# A minibinder for ParE, mutation by mutation

Our target was the plasmid stabilization system protein ParE from Desulfomicrobium: MLSIKWTPPARQDILEAAKHALEEDPAKAAKLAATIFKAVEQLALFPGSAPPGRIEGTRQLNLPKLPFVIVYKIGFTELHILRILHNSRHPGHQNVP

We began with this 63-residue minibinder: SKEKGEKFGAFILKYLVEGDPKSIEKARKAYKEYKEEAEEEGEEEEEGAEVVEAVYKLLEALQ

A model of the two together, with the target as the first chain:
């Protein structure tokens, strides 16, 4: 199982998503954060389970029940979480990484 | 209940978003007390407890 490393941009992404969600509905915010983290844990177990992204060396997991995309990279011993992007806030990201 | 776990998870998440050392310590203490209370009662709501645990693990991963 790969260790999980959150890049500074990914850390900021999840904190901003959490802050926004907390302002709207705290219970949904908790479930959103939990869902994202559990998806990251699944990626650490099965790193090749998402298709390659547009940027060489990256992979992109679209969450089925949330409007978020996890952008990550498979390292030698580590899973690097690069971004946690909101679909409606980044209308072009589905075509970029 | 699921609702109890989601409310407690939100409480932890608010401390994580604040992010200062005192808030993080409050979250750790609150989680420890949550775990102890659940064990003493012998009850554990699987879905609610999973939410709380995942939010707490996220908090620690970002430290």
């Amino acid at each position: 199982m790969l260790s999980i490393k959150w890049t500074p941009p990914a850390r900021q992404d999840i904190l901003e998503a959490a802050k926004h969600a907390l302002e709207e509905d705290p219970a949904k915010a908790a479930k959103l954060a939990a869902t994202i983290f559990k998806a990251v844990e699944q990626l650490a177990l099965f790193p090749g389970s998402a298709p390659p992204g547009r940027i060489e060396g990256t992979r992109q997991l679209n969450l089925p029940k949330l409007p978020f995309v996890i952008v990550y990279k498979i390292g030698f011993t580590e899973l690097h979480i690069l971004r946690i992007l909101h679909n409606s806030r980044h209308p072009g990201h589905q075509n970029v990484p | 209940s699921k609702e109890k776990g989601e409310k407690f998870g939100a409480f932890i998440l608010k401390y994580l978003v604040e992010g200062d050392p005192k808030s993080i310590e409050k979250a750790r203490k609150a989680y420890k007390e949550y775990k102890e209370e659940a064990e003493e009662e012998g009850e554990e709501e699987e879905e609610g407890a999973e939410v709380v645990e995942a939010v707490y693990k996220l908090l620690e991963a970002l430290q």

Picture the site as a shallow floor of target alanines, A18, A29, A30, A33 and A34. Around it lay hydrophobic W6, L15, L22 and F37, and charged R11, K38 and E41. The binder covered it with helices 1 and 3.

The structures were modeled, so every binding effect here is a prediction, not a measurement. Each variant was made from the best design so far, the parent sequence.

## 1. K14V/E50A/L58H

Binder K14 touched target L22, E50 paired with target K38, and L58 rested against target W6 and F37. Versus the parent sequence, this variant was predicted to bind far worse.

The pose shifted. V14 kept its contact, A50 lost the salt bridge, and H58 traded target W6 for a hydrogen bond to E41, perhaps poor compensation for hydrophobic packing.

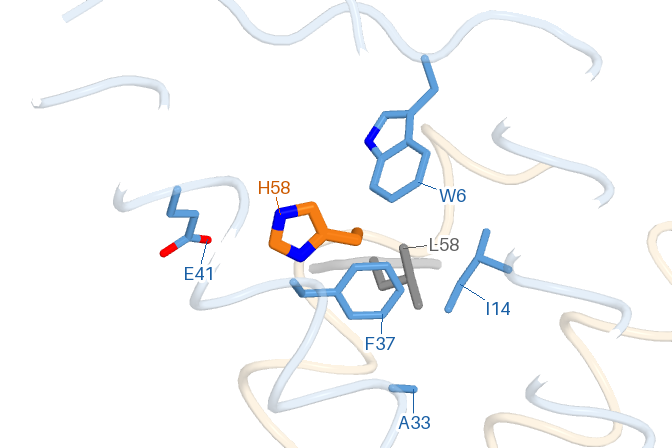
L58H, old side chain gray and new orange, with target W6, F37 and E41 in blue. These views use one predicted model apiece and draw its polar contacts as dashes; a bond that most other predictions lack is treated as absent in the text.

## 2. E6Q/L13F

Binder E6 lay against target A27, and L13 sat among target A18, L22, A29 and A33. The computed change in binding was a large decrease.

Q6 only grazed its partner, while F13 added target A30 and binder L16 lost target L15. The ring may have been too bulky for this shallow surface.

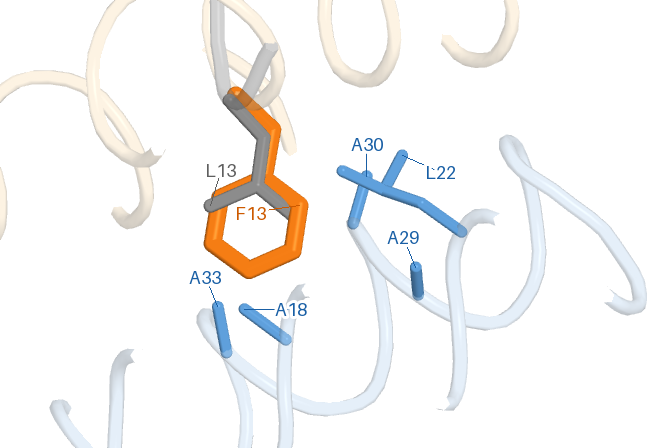
L13F among target A18, L22, A29, A30 and A33.

## 3. L13F/L58K/A61I

Binder L13 covered the alanine floor, L58 met target W6 and F37, and A61 skimmed those rings. This variant showed much poorer predicted binding.

No reliable pose emerged. Burying lysine's charge at position 58 was one plausible cost.

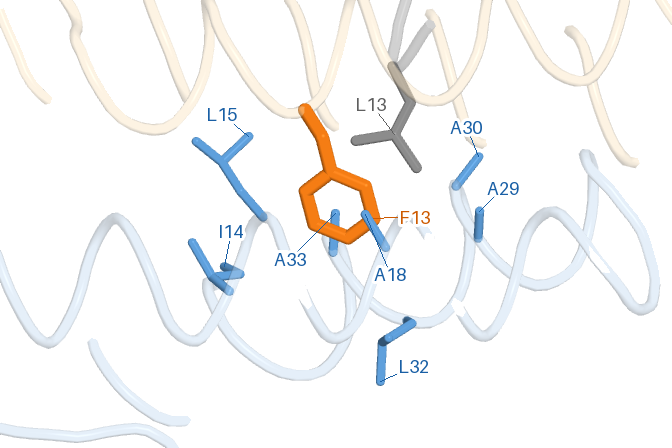
L13F near target L15, A18, A29 and A33.

## 4. K2R/L62K

Binder K2 had no steady partner, while L62 touched target W6 and R11, with a backbone hydrogen bond to R11. The thing to know about this pair is that it greatly weakened the modeled interaction.

The binder's placement became uncertain. Lysine probably made a poor substitute for leucine against tryptophan.

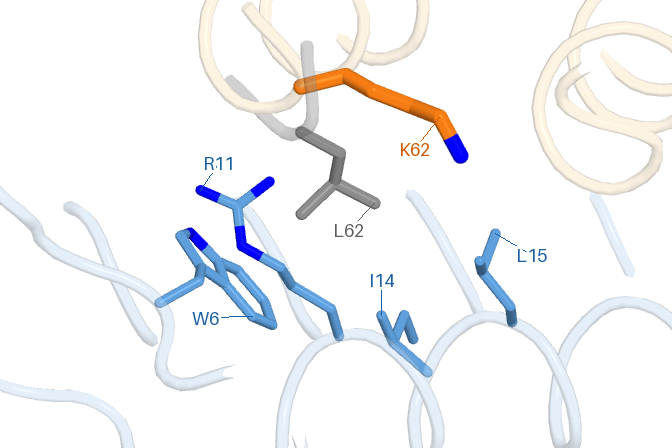
L62K overlaid on the parent pose, beside target W6 and R11.

## 5. G9Y/A61M/L62F

Binder G9 grazed target A30, while A61 and L62 lay by target W6 and R11. If tested, the variant was expected to come out far behind the parent sequence.

It found no convincing pose. All three residues grew, so crowding was a reasonable suspect.

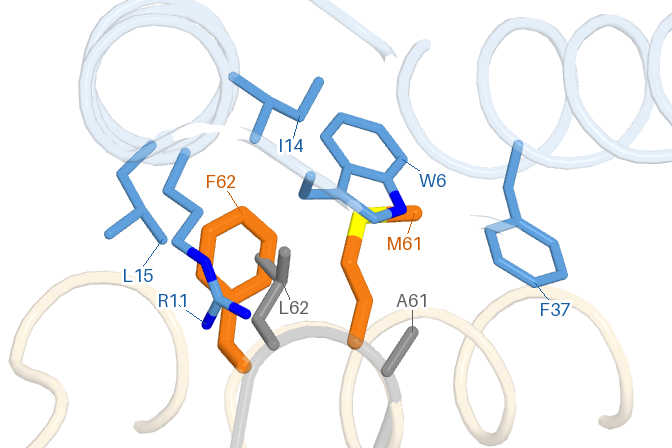
L62F and A61M overlaid on the parent pose, near target W6, R11 and F37.

## 6. E6W/A10I/K57F

Binder E6 and A10 touched target A27 and P26, respectively; K57 leaned on target F37 and paired with E41. As modeled, these mutations appeared to impair binding severely.

The new contacts were unresolved, although phenylalanine could not have kept the salt bridge.

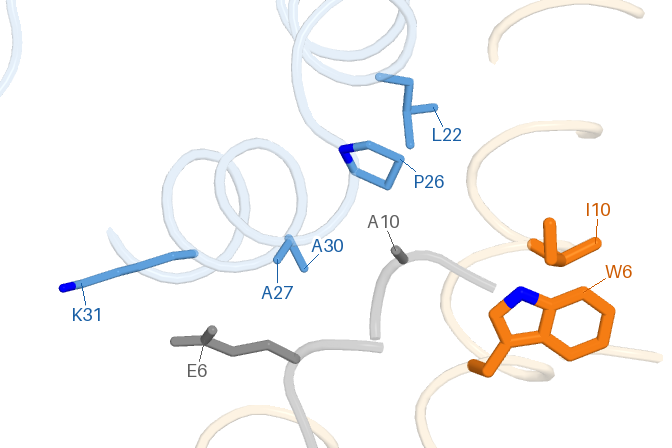
E6W and A10I overlaid on the parent pose, by target P26 and A27.

## 7. L13E/L58V

These binder leucines met the target's alanine floor and aromatic pair, respectively. Against the parent sequence, the variant was predicted to bind much worse.

No dependable arrangement emerged. Glutamate probably resisted burial among alanines, and valine offered less reach.

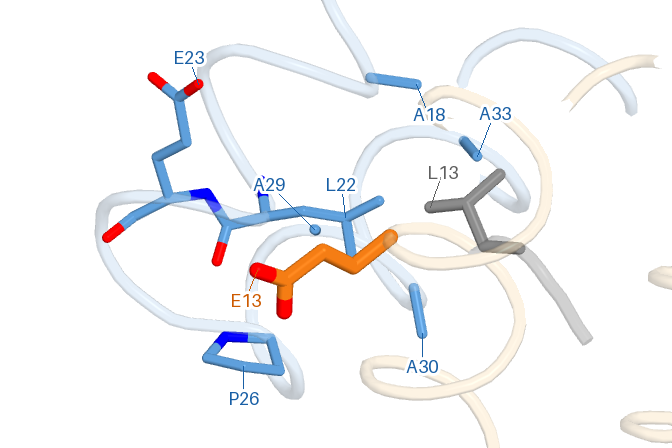
L13E overlaid on the parent pose, among target A18, L22, A29 and A33.

## 8. K57N/A61Y/L62Y

Binder K57 paired with target E41, while A61 brushed target W6 and L62 pressed against it. Computed binding fell sharply.

The pose was uncertain. Removing a charge partner while adding two large rings may have spoiled the fit of helix 3.

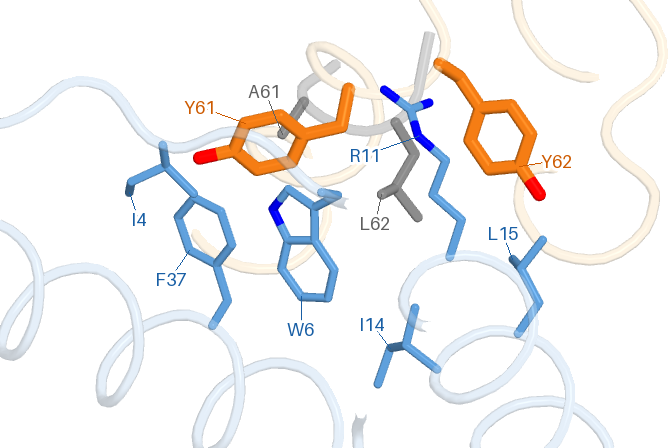
A61Y and L62Y overlaid on the parent pose, near target W6, R11 and F37.

## 9. E6L/L13I/L58I

Binder E6 touched target A27, L13 the alanine floor, and L58 the aromatic pair. The variant showed far poorer modeled binding.

There were no trustworthy contacts to inspect. Isoleucine branches nearer the backbone than leucine, so shape may have mattered beyond hydrophobicity.

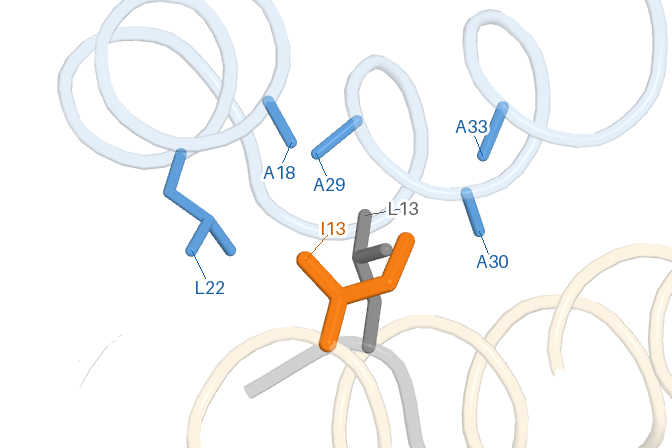
L13I among target A18, L22, A29 and A33.

## 10. V51F/K57E/L58V

Binder V51 sat on target A30, K57 paired with target E41, and L58 met target W6 and F37. The point here is that the predicted interaction weakened greatly.

No clear pose formed. E57 may have repelled target E41, and F51 may have crowded the floor.

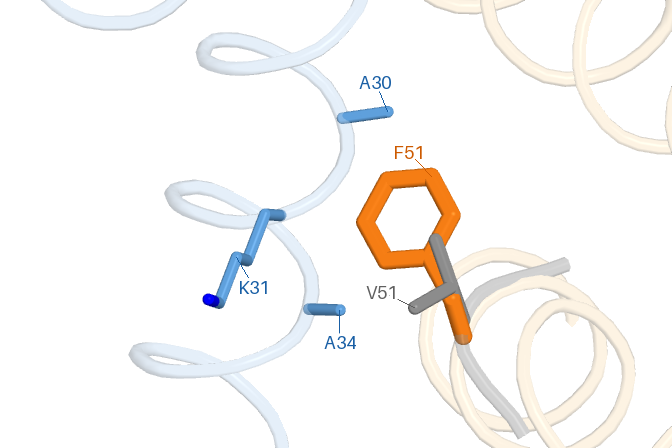
V51F overlaid on the parent pose, by target A30, K31 and A34.

## 11. L13F/V55A/L58A

Binder L13 and V55 covered target alanines, and L58 reached the aromatic pair. In a test, this variant was expected to trail the parent sequence badly.

Its placement was unresolved. The two new alanines probably stripped helix 3 of useful packing.

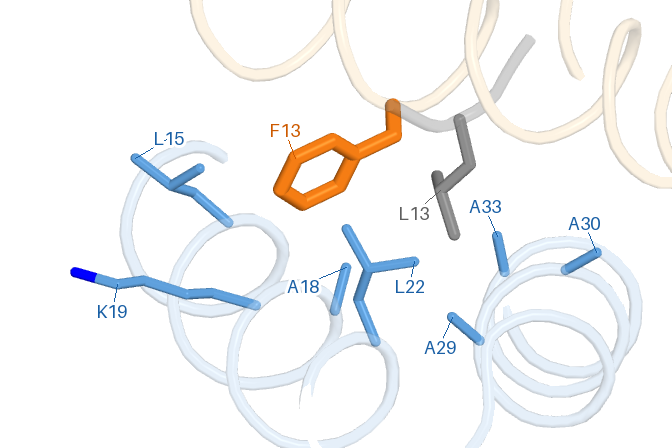
L13F near target A18, K19, L22 and A33.

## 12. A10L/E50A/V55A

Binder A10 touched target P26, E50 paired with target K38, and V55 met target A30. In the model, this combination appeared to harm binding substantially.

Without a firm pose, we could only suspect the missing salt bridge and altered packing.

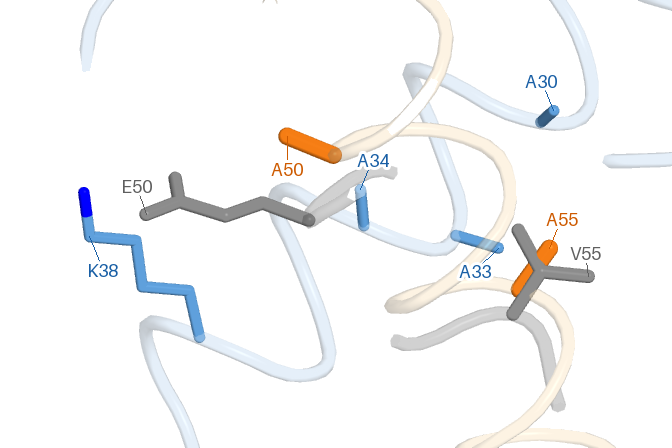
V55A and E50A opposite target A30, A34 and K38.

## 13. V17M/A61Y

Binder V17 nestled against target A18, K19 and L22, while A61 skimmed target W6, R11 and F37. Relative to the parent sequence, predicted binding was far worse.

No credible pose emerged, perhaps because the larger side chains lacked room. The starting design remained the parent.

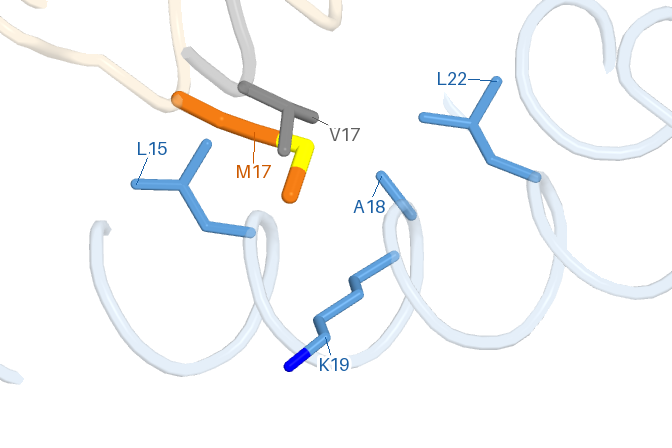
V17M beside target L15, A18, K19 and L22.

## 14. K4E/V51I

Binder K4 made no lasting contact, and V51 touched target A30. The computed change in binding was an increase, and both mutations entered the parent sequence.

I51 reached target A34 as well as A30, and binder L62 gained target L15. One extra carbon plausibly filled spare space, though E4, still without a partner, could also have contributed.

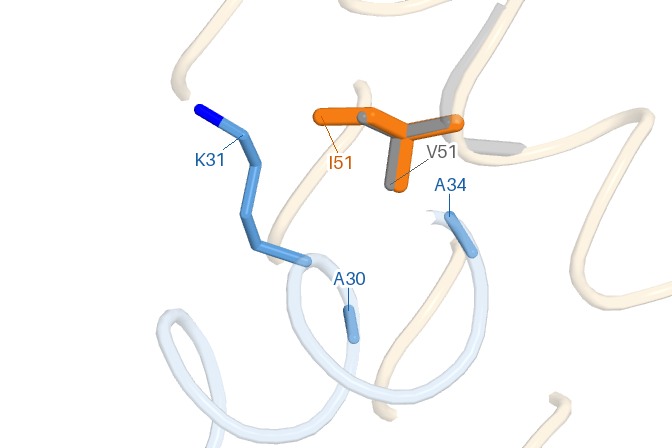
V51I by target A30, K31 and A34.

## 15. E47M/A54I

Binder E47 formed a salt bridge with target K31, and A54 lay against target A34 and K38. This variant showed much poorer predicted binding.

Its pose was unreliable. Methionine removed a complementary charge, and isoleucine may have wedged the helices apart.

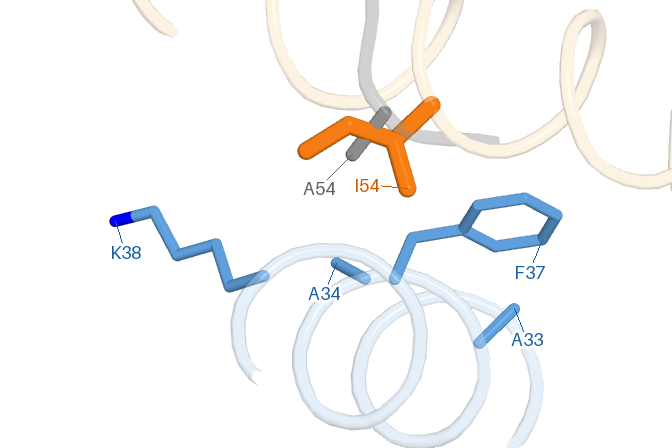
A54I facing target A33, A34, F37 and K38.

## 16. E50K/K57L/L62Y

Binder E50 and K57 paired with target K38 and E41, and L62 touched target W6, R11 and L15. What matters here is that the modeled interaction became far weaker.

K50 had no steady partner, L57 kept only target F37, and Y62 touched target R11 and I14 without the backbone hydrogen bond. Losing both salt bridges and a contact with target W6 probably contributed.

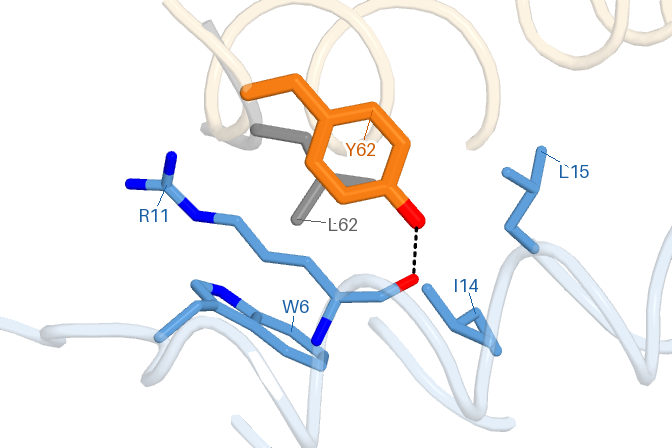
L62Y near target W6, R11, I14 and L15.

## 17. A30L/E46S/A61S

The binder's own A30, in helix 2, and E46, in a loop, had no steady target contacts; A61 brushed target W6, R11 and F37. If tested, this variant was expected to come out ahead of the parent sequence, so all three mutations were kept.

S61 hydrogen-bonded to target W6 and rested against F37. Binder E6 gained target K31, while V17 lost target L22 and L62 lost target L15. A small hydroxyl seemed to suit the tryptophan's edge, although L30 and S46, still without contacts, might have helped through the fold.

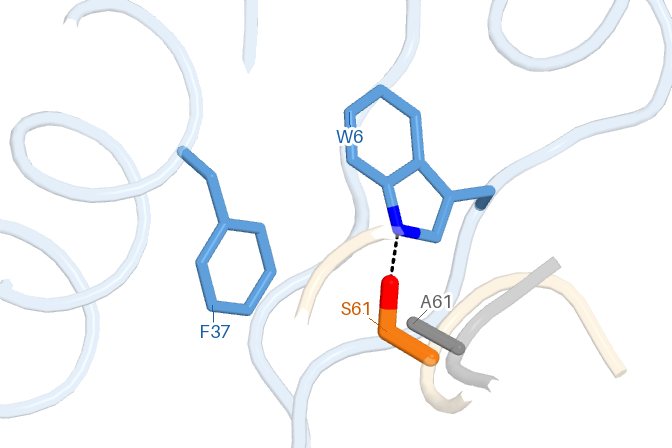
A61S beside target W6 and F37.

## 18. A10W/L13V/V55Y

Binder A10 touched target P26, L13 covered the floor, and V55 met target A30 and A34. Once modeled, these mutations appeared to impair binding heavily.

No settled pose emerged. Two large rings may have held the binder away from the target, while valine shortened its reach.

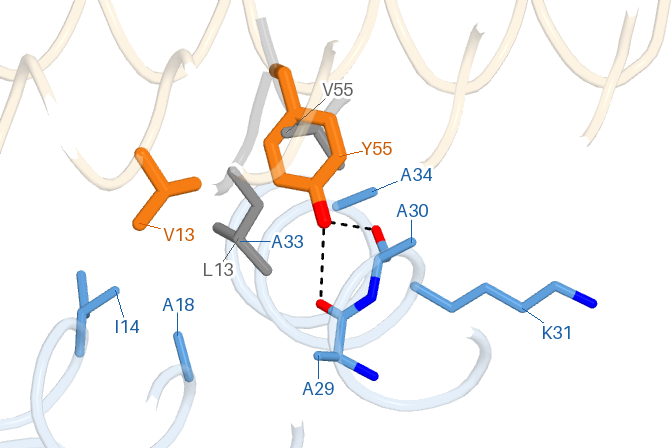
V55Y and L13V near target A18, A30, A33 and A34.

## What ParE wants from a binder

The best design was variant 17, carrying K4E/A30L/E46S/V51I/A61S, with a confidently modeled interface and better predicted binding than the start: SKEEGEKFGAFILKYLVEGDPKSIEKARKLYKEYKEEAEEEGEEESEGAEIVEAVYKLLESLQ

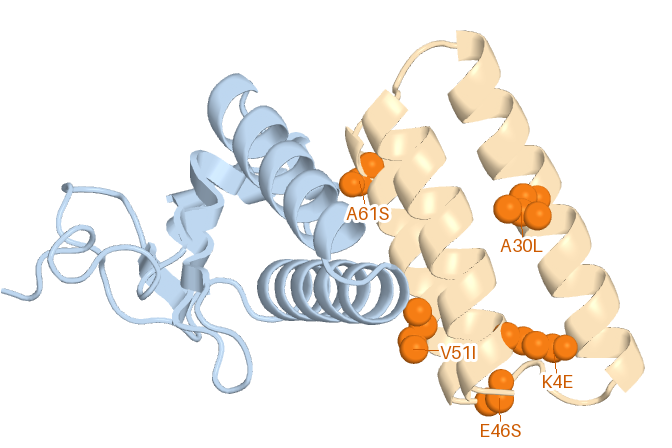
The final complex, with target pale blue, binder pale orange and mutated side chains as orange spheres.

Mutations always came in groups, so each lesson is an inference. The predictions favored binder leucines at 13, over the alanine floor, and at 58 and 62, against target W6 and I14. Around these, they favored compact hydrophobic side chains: binder A10, V17, I51, A54 and V55. At 61 they favored serine, small and able to hydrogen-bond to target W6.

At the rim, they favored complementary charges, with binder E50 facing target K38 and binder K57 facing target E41.

They disfavored variants that broke those pairs, put charges in place of the leucines, or added aromatic rings to the interface. Even isoleucine and valine appeared to be doubtful substitutes at 13 and 58. On this shallow site, the predictions favored close fit over added bulk.